# A nanobody against a Sphingomonas DUF1036 protein

The target is a DUF1036 domain-containing protein from Sphingomonas.

Target sequence: MRRVLTLAALSALGACNNSQPQQSQQPAIKVRSEEQKQLHQLDAFNLAIGLKHAIYDAGYTCKRITDAGFVGTWKNNEMWMAHCVYEKAPAVDWAIFAGPDGSAQVRNCKDITPESGLPACKIAQRPKGSFTDFK

Starting nanobody, numbered sequentially along the chain: QVQLVESGGGLVQAGDSLRLSCAASGLMSSLPLVGWFRQAPGREREFVASIRSNGKTNYGTDSVKGRFAISRDNAKNTMYLQMNSLKPEDTAVYYCAATRSTSAFAPYHYWGQGTQVTVSS

Computed backbone of the complex, before any changes:
């Protein structure tokens, strides 16, 4: 067979099917663990319960959460914020870092400085519903 | 599937004590977190107390802390809420709740039907 074929060059590409996926590139997005996904699925009431337990387990108090939500990501952690009101003390904004294993670490938002490299304590996404009603 | 049944509610006078019980249909020891909630008429449901499988307890308000004590007896598959120095504002339906999730953030997925506590002055 003459020259044929050398078009065997086809071979370079003509291996017939170009099997390249059209959307071969996945964005460099973080994959949430199931424990982290659970938080995003909670309504306001259940989120407040979960964040309050994390605050208490860290040795702090939180009488009532009146506002809370997702702040952003930092390394493998997802940062949440809870606004806690108290009867005889100033309100406190708590930063709650949810690890991929469902662990929690808690800091006072006033202690988060630009030098820390942590996200600023500003809620980007809020859950649905009331923080005080069961749904 | 976990089924929870409360008992021990009733009518009492201010200053009295009550102990609420929550019986579980499965192994209480397999529940990482169990707790109590209450809801008074016309008010929002509020967190009262919780206990983790490692014995760590949490209480919802300062007025509850020091008067109420949560405990669990895994051998009897029962959780308790001891309520001392009861006040009229403790009048509510009390619900027990539980989760099988080990997440620090797990919601309560199983709920009892509630038991009425009424505290008269």

All structures and binding changes here are computed predictions, unconfirmed by measurement.

## CDR3 and the CDR2 arginine

The first round changes the binder's serine 103 to leucine, in CDR3, where the serine only grazes target Gln38 and Gly102. Predicted affinity is lower than that of the parent, the best design so far. Leucine packs against target Glu35 and Gln38, but binder Ala104 loses its backbone hydrogen bond to Gly102, and binder Phe105 loses target Leu51 and Ile96. The extra bulk may unseat the loop.

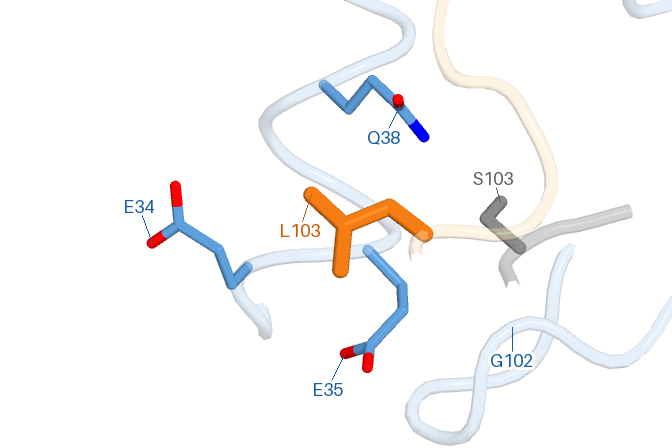
Serine 103 to leucine near target Glu35, Gln38 and Gly102, with the old side chain gray, the new one orange and target residues blue. These views use one predicted model apiece and draw its polar contacts as dashes; the text follows the consensus of the predictions, so the two can differ.

Round 2 combines four CDR3 mutations: serine 101 to proline, serine 103 to tryptophan, phenylalanine 105 to tyrosine and alanine 106 to tryptophan. The serines and alanine scarcely reach the target, whereas Phe105 fills a largely nonpolar pocket that includes target Leu39, Gly50, Leu51, Ala54, Ile96 and Ala98. The variant is predicted to bind far worse. It has no reliable docked structure; crowding or a buried hydroxyl could be responsible.

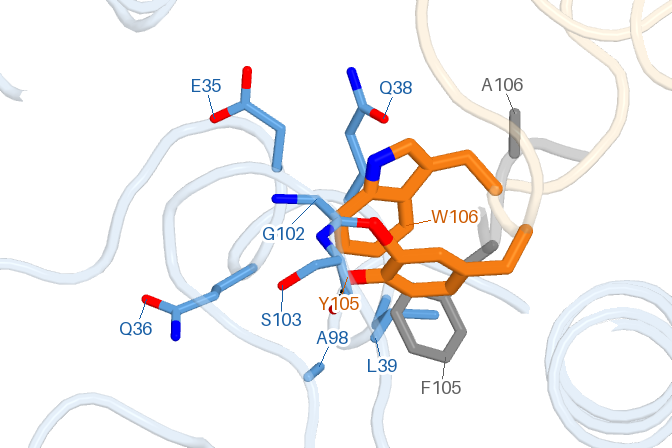
Phenylalanine 105 to tyrosine and alanine 106 to tryptophan, near target Gln38, Leu39 and Ala98.

In CDR2, round 3 takes arginine 52 to tyrosine, at a position that forms a salt bridge with target Asp57. A large predicted loss follows, and the model cannot place the binder with confidence. Tyrosine cannot supply the positive charge, which suggests that this pairing helps anchor the nanobody.

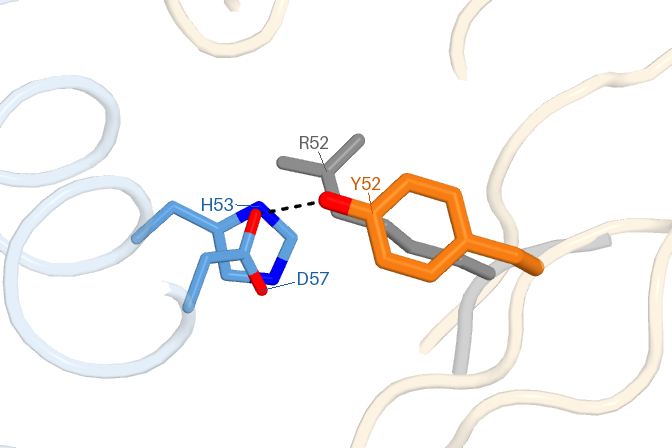
Arginine 52 to tyrosine, with target His53 and Asp57.

Round 4 changes serine 101 to arginine, serine 103 to valine, phenylalanine 105 to serine and tyrosine 108 to leucine. The serines are peripheral, Phe105 occupies the pocket, and Tyr108 lies against target Ile49 and His53, hydrogen bonding to the latter. The set is expected to reduce affinity sharply. Docking is again uncertain. Removing both rings plausibly strips away much of the nonpolar contact, though no mutation is isolated.

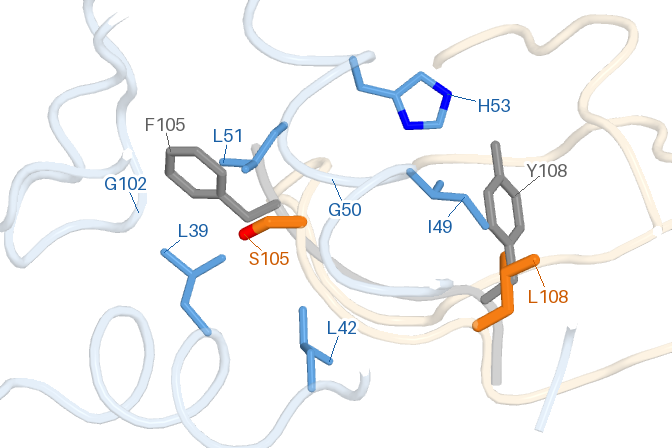
Phenylalanine 105 to serine and tyrosine 108 to leucine, overlaid on the parent's pose near target Leu39, Ile49 and His53.

## Along the target helices

Round 5 turns to CDR1 with leucine 33 to glutamine, where the leucine brushes target His53. This variant underperforms in silico. Glutamine packs on His53, but binder Tyr108 loses its hydrogen bond to that residue and binder Asn58 leaves target Tyr56. Although binder Lys56 gains a salt bridge to target Asp57, a polar group at 33 seems to unsettle its neighbours.

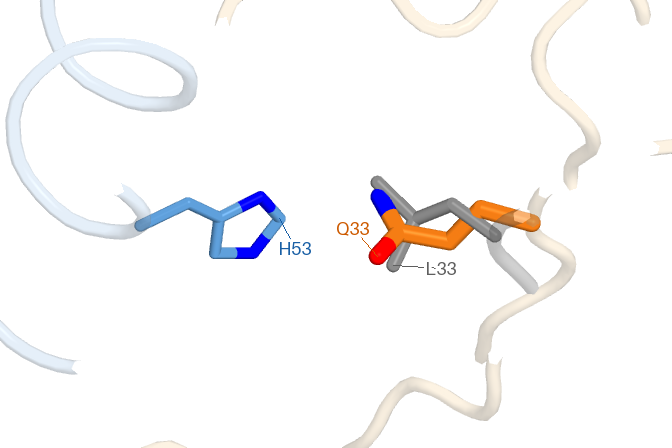
Leucine 33 to glutamine beside target His53.

The mutation in round 6 is proline 107 to isoleucine, at a CDR3 position resting on target Gln38, Leu42 and Asn46. Predicted affinity is higher, and the variant becomes the parent. Isoleucine keeps Gln38 and Leu42, while binder Ser103 and Lys56 gain hydrogen bonds to the backbones of target Gly102 and Asp57, respectively. Releasing proline's backbone constraint may let the loop settle while retaining a nonpolar partner for Leu42.

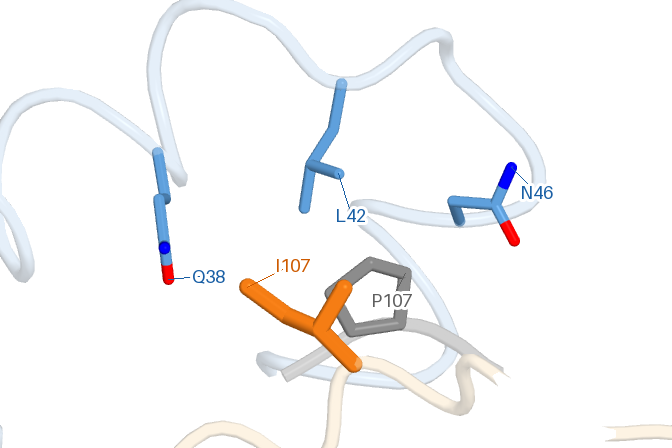
Proline 107 to isoleucine, with target Gln38, Leu42 and Asn46.

Round 7 brings lysine 56 to leucine, tyrosine 59 to threonine, serine 103 to tyrosine and isoleucine 107 to valine. Lys56 and Ser103 make the hydrogen bonds just described, Tyr59 skims target Tyr56, and Ile107 meets target Gln38 and Leu42. The combination underperforms badly in silico. Both hydrogen bonds disappear, Thr59 makes no lasting contact, and Val107 retains only Leu42. Tyr103's packing on target Glu35 and Gly102 apparently cannot offset these losses.

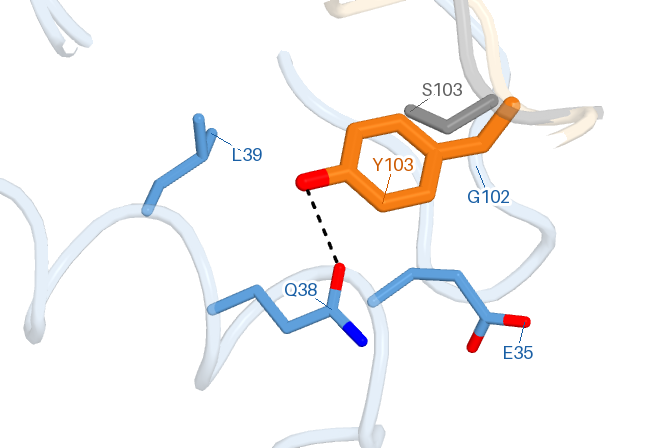
Serine 103 to tyrosine, with target Glu35, Gln38, Leu39 and Gly102.

## The CDR3 tip and its pocket

Round 8 tests serine 103 to aspartate, replacing the hydroxyl that bonds to the backbone of target Gly102. The result is a predicted loss. Aspartate still packs on Gly102 but lacks the hydrogen bond, and it sits against target Glu35, where like charges probably repel.

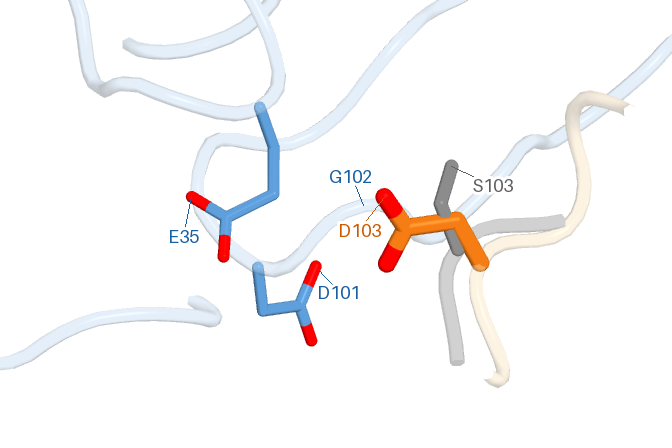
Serine 103 to aspartate, with target Glu35, Asp101 and Gly102.

Round 9 removes the same Gly102-bonding side chain with serine 103 to glycine. This too is expected to reduce affinity. Glycine hardly contacts the target and may loosen the loop. With leucine and aspartate also falling short, the site appears to suit a small, neutral, polar side chain.

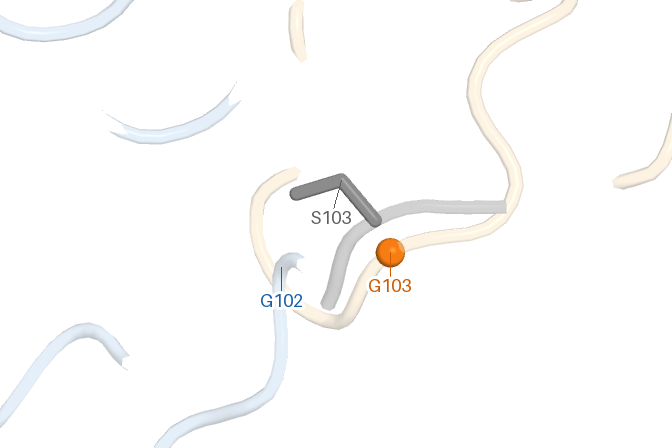
Serine 103 to glycine beside target Gly102.

Next door, round 10 changes alanine 104 to valine. The binder's alanine packs on target Ser103 and shares a backbone hydrogen bond with target Gly102. The variant is predicted to bind worse. Valine keeps both interactions and adds target Ala54 and Ala104, while binder Gly60 loses a backbone hydrogen bond to target Tyr56. The local contacts do not explain the result, though a branched side chain may fit awkwardly.

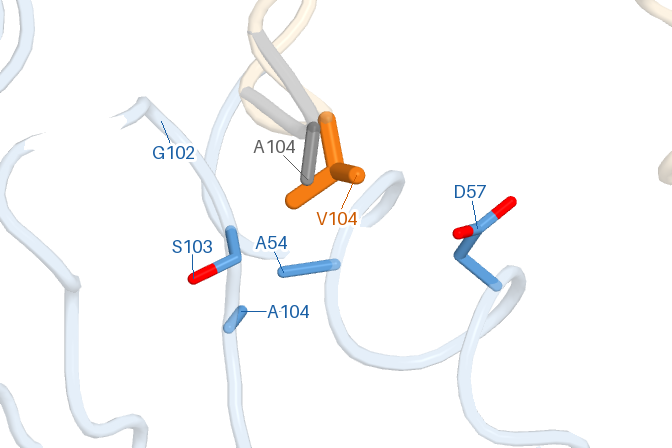
Alanine 104 to valine, with target Ala54, Gly102, Ser103 and Ala104.

Round 11 alters the pocket residue, phenylalanine 105 to isoleucine, where the ring touches target Leu39, Gly50, Leu51, Ala54, Ile96, Ala98 and Ala104. The mutation is expected to enhance affinity and is carried forward. Isoleucine keeps all these partners except Ala54, and binder Ser103 trades its hydrogen bond to target Gly102 for packing. The pocket seems to accept an aliphatic group, but the contacts leave the advantage unexplained.

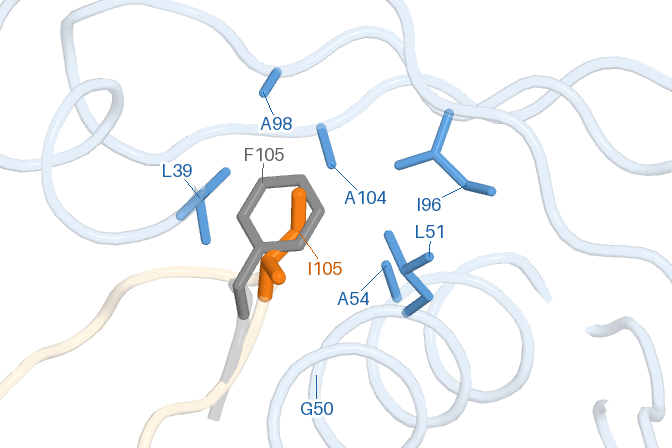
Phenylalanine 105 to isoleucine among target Leu39, Leu51, Ile96 and Ala98.

## The surface around target His53 and Tyr56

Round 12 changes asparagine 58 to aspartate in CDR2, where the asparagine packs on target Tyr56. Predicted affinity is much lower. Aspartate keeps that contact but finds no positive partner on the target, while binder Lys56 switches from packing to a salt bridge with target Asp57. An unpaired charge near Asp57 is a plausible cost.

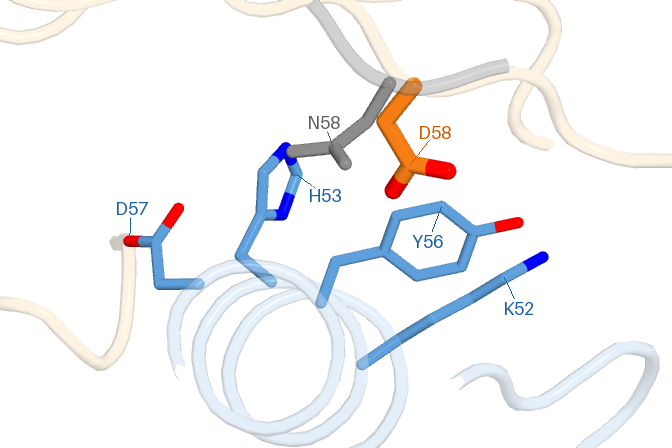
Asparagine 58 to aspartate, with target Lys52, His53, Tyr56 and Asp57.

In round 13, alanine 106 to leucine enlarges a CDR3 residue lying against target His53. The predicted loss is large. Leucine still meets His53 and binder Trp111 gains target Ile49, while binder Lys56 stops packing on target Asp57. These changes hardly account for the drop, but space beside the helix may be tight.

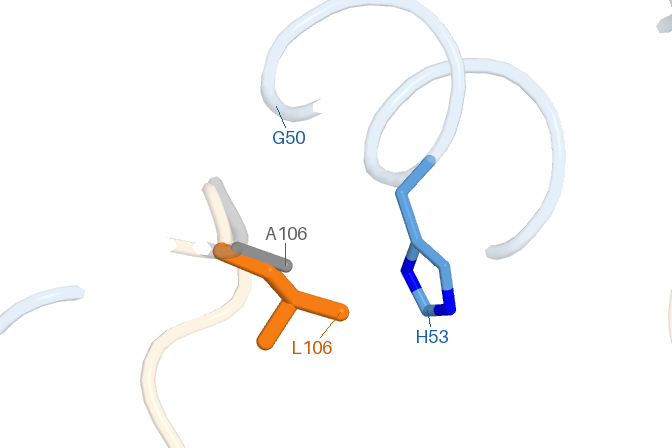
Alanine 106 to leucine, with target Gly50 and His53.

Round 14 joins leucine 33 to isoleucine, asparagine 58 to aspartate, isoleucine 105 to phenylalanine and alanine 106 to serine. In the parent, Leu33 and Ala106 pack on target His53, Asn58 rests on target Tyr56, and Ile105 fills the pocket. The variant outperforms in silico and becomes the new parent.

The binder shifts on the target, and Asp58 now forms salt bridges with target Lys52 and Lys63. Ser106 hydrogen bonds to His53 through side chain and backbone, Ile33 packs on His53, and Phe105 regains target Ala54. Binder Arg52 adds packing on target Tyr56, and binder Tyr59 and Asp62 make backbone hydrogen bonds with target Lys63 and Glu87, respectively. No mutation can take sole credit, but the contrast with round 12 suggests that Asp58 helps only when it can reach the lysines.

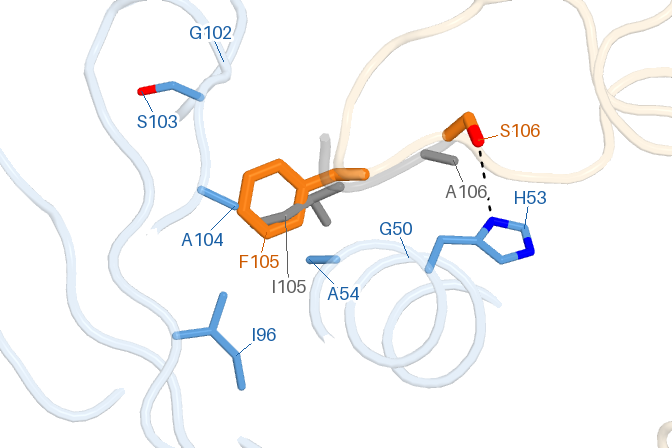
Isoleucine 105 to phenylalanine and alanine 106 to serine, with target His53, Ala54 and Ile96.

## Contacts across CDR2 and CDR3

Round 15 makes tyrosine 59 to glutamine, alanine 104 to tyrosine, phenylalanine 105 to leucine and isoleucine 107 to leucine. Tyr59 and Ala104 make backbone hydrogen bonds with target Lys63 and Ala54, respectively; Phe105 holds the pocket, and Ile107 covers target Leu42, Asn46 and Ile49. The design is predicted to bind much worse. No dependable complex emerges. Tyrosine may be too large where even valine is unfavorable, but the other mutations could contribute.

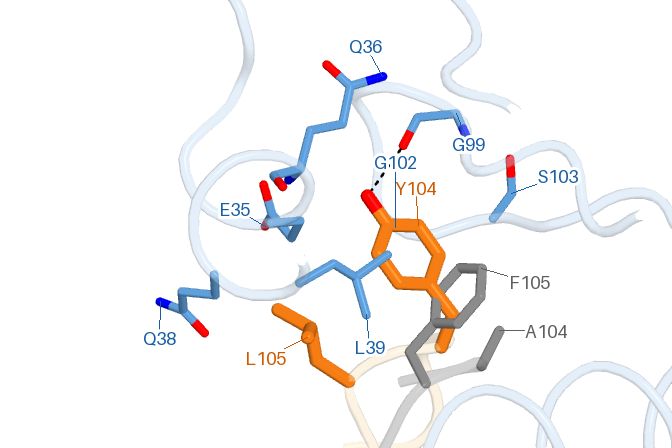
Alanine 104 to tyrosine and phenylalanine 105 to leucine, near target Gln38, Leu39 and Gly102.

Round 16 changes aspartate 58 to serine, at the residue paired with target Lys52 and Lys63. A steep predicted loss results. Serine only skims target Tyr56 and Asp57, the binder moves, and its framework residues Phe37 and Arg45 come off target Phe45. The salt bridges therefore seem to hold the parent's orientation.

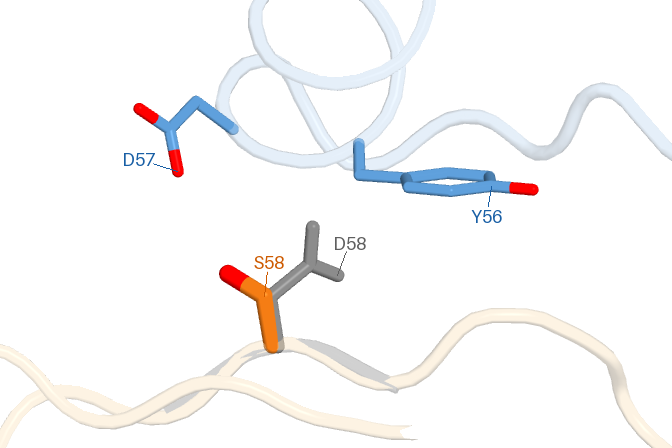
Aspartate 58 to serine near target Tyr56 and Asp57, with the parent overlaid on the variant's pose.

Round 17 comprises isoleucine 33 to leucine, phenylalanine 105 to isoleucine, serine 106 to alanine and histidine 109 to alanine. Ile33 and Ser106 engage target His53, Phe105 sits in the pocket, and His109 has no persistent partner. Predicted affinity is far lower. Leu33 leaves His53, Ala106 merely packs on it, and binder Asp58 loses target Lys63. The sequence nearly recreates the round 12 variant, supporting the inference that Asp58 depends on one or more of its round 14 companions.

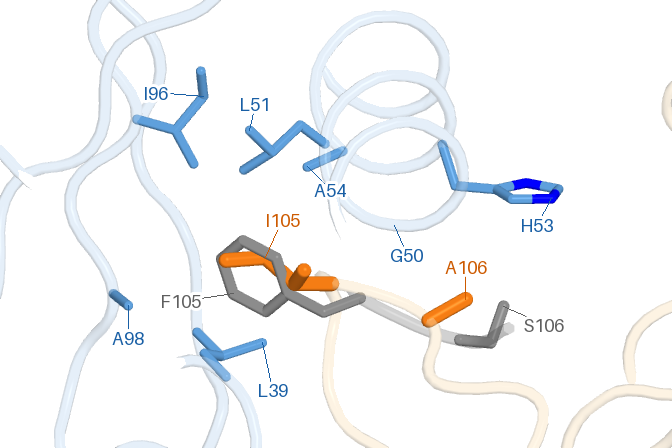
Phenylalanine 105 to isoleucine and serine 106 to alanine, with target Leu51, His53 and Ile96.

Round 18 tries lysine 56 to serine in CDR2, where the lysine now only brushes target Tyr56. Predicted affinity is essentially unchanged, and the parent is retained. Serine hydrogen bonds to Tyr56 and binder Glu46 gains target Phe134, but these peripheral contacts appear to add little.

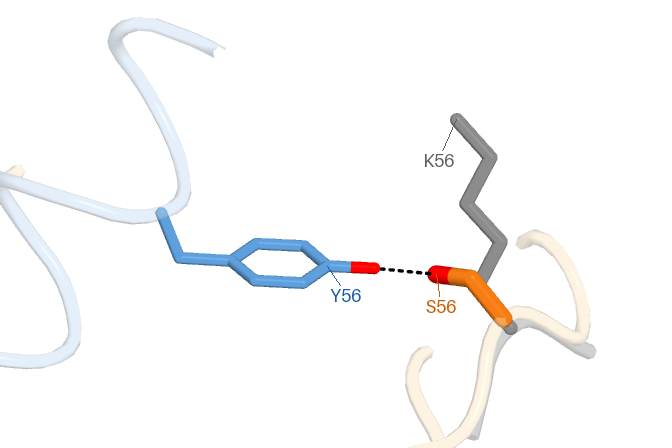
Lysine 56 to serine beside target Tyr56.

## The interface as a whole

The best design comes from round 14. It differs from the start by Ile33, Asp58, Ser106 and Ile107, has a confidently modelled interface, and is predicted to bind far better.

Final sequence: QVQLVESGGGLVQAGDSLRLSCAASGLMSSLPIVGWFRQAPGREREFVASIRSNGKTDYGTDSVKGRFAISRDNAKNTMYLQMNSLKPEDTAVYYCAATRSTSAFSIYHYWGQGTQVTVSS

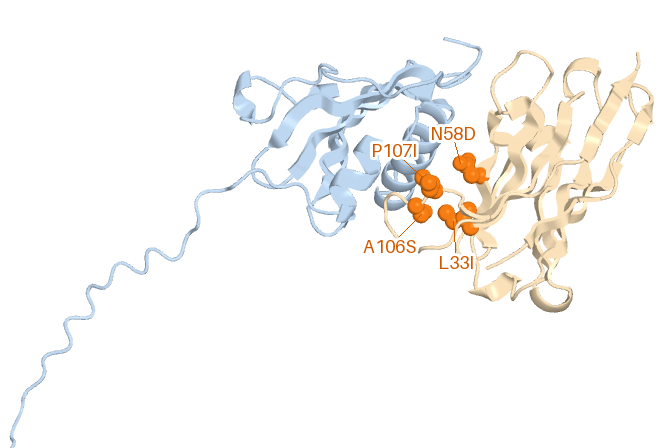
The final complex, with the target pale blue, the binder pale orange and side chains that differ from the start as orange spheres.

The predictions favor a substantial nonpolar side chain at binder position 105, in the pocket lined by target Leu39, Leu51, Ile96 and Ala98. Isoleucine suits the earlier arrangement, and phenylalanine serves in the final one. Binder Ile107 covers target Leu42 and Ile49, while framework Phe37, Arg45 and Trp111 pack on target Phe45. Target His53 is met by the binder's nonpolar Ile33, aromatic Tyr108 and small, hydrogen-bonding Ser106.

In CDR2, the predictions favor complementary charges: Arg52 against target Asp57, and Asp58 against target Lys52 and Lys63, provided the other loops support that orientation. Binder position 56 tolerates lysine or serine. They argue against bulk at binder positions 103, 104 and 106, glycine or an acid at 103, glutamine at 33, and an aspartate at 58 left without its lysine partners.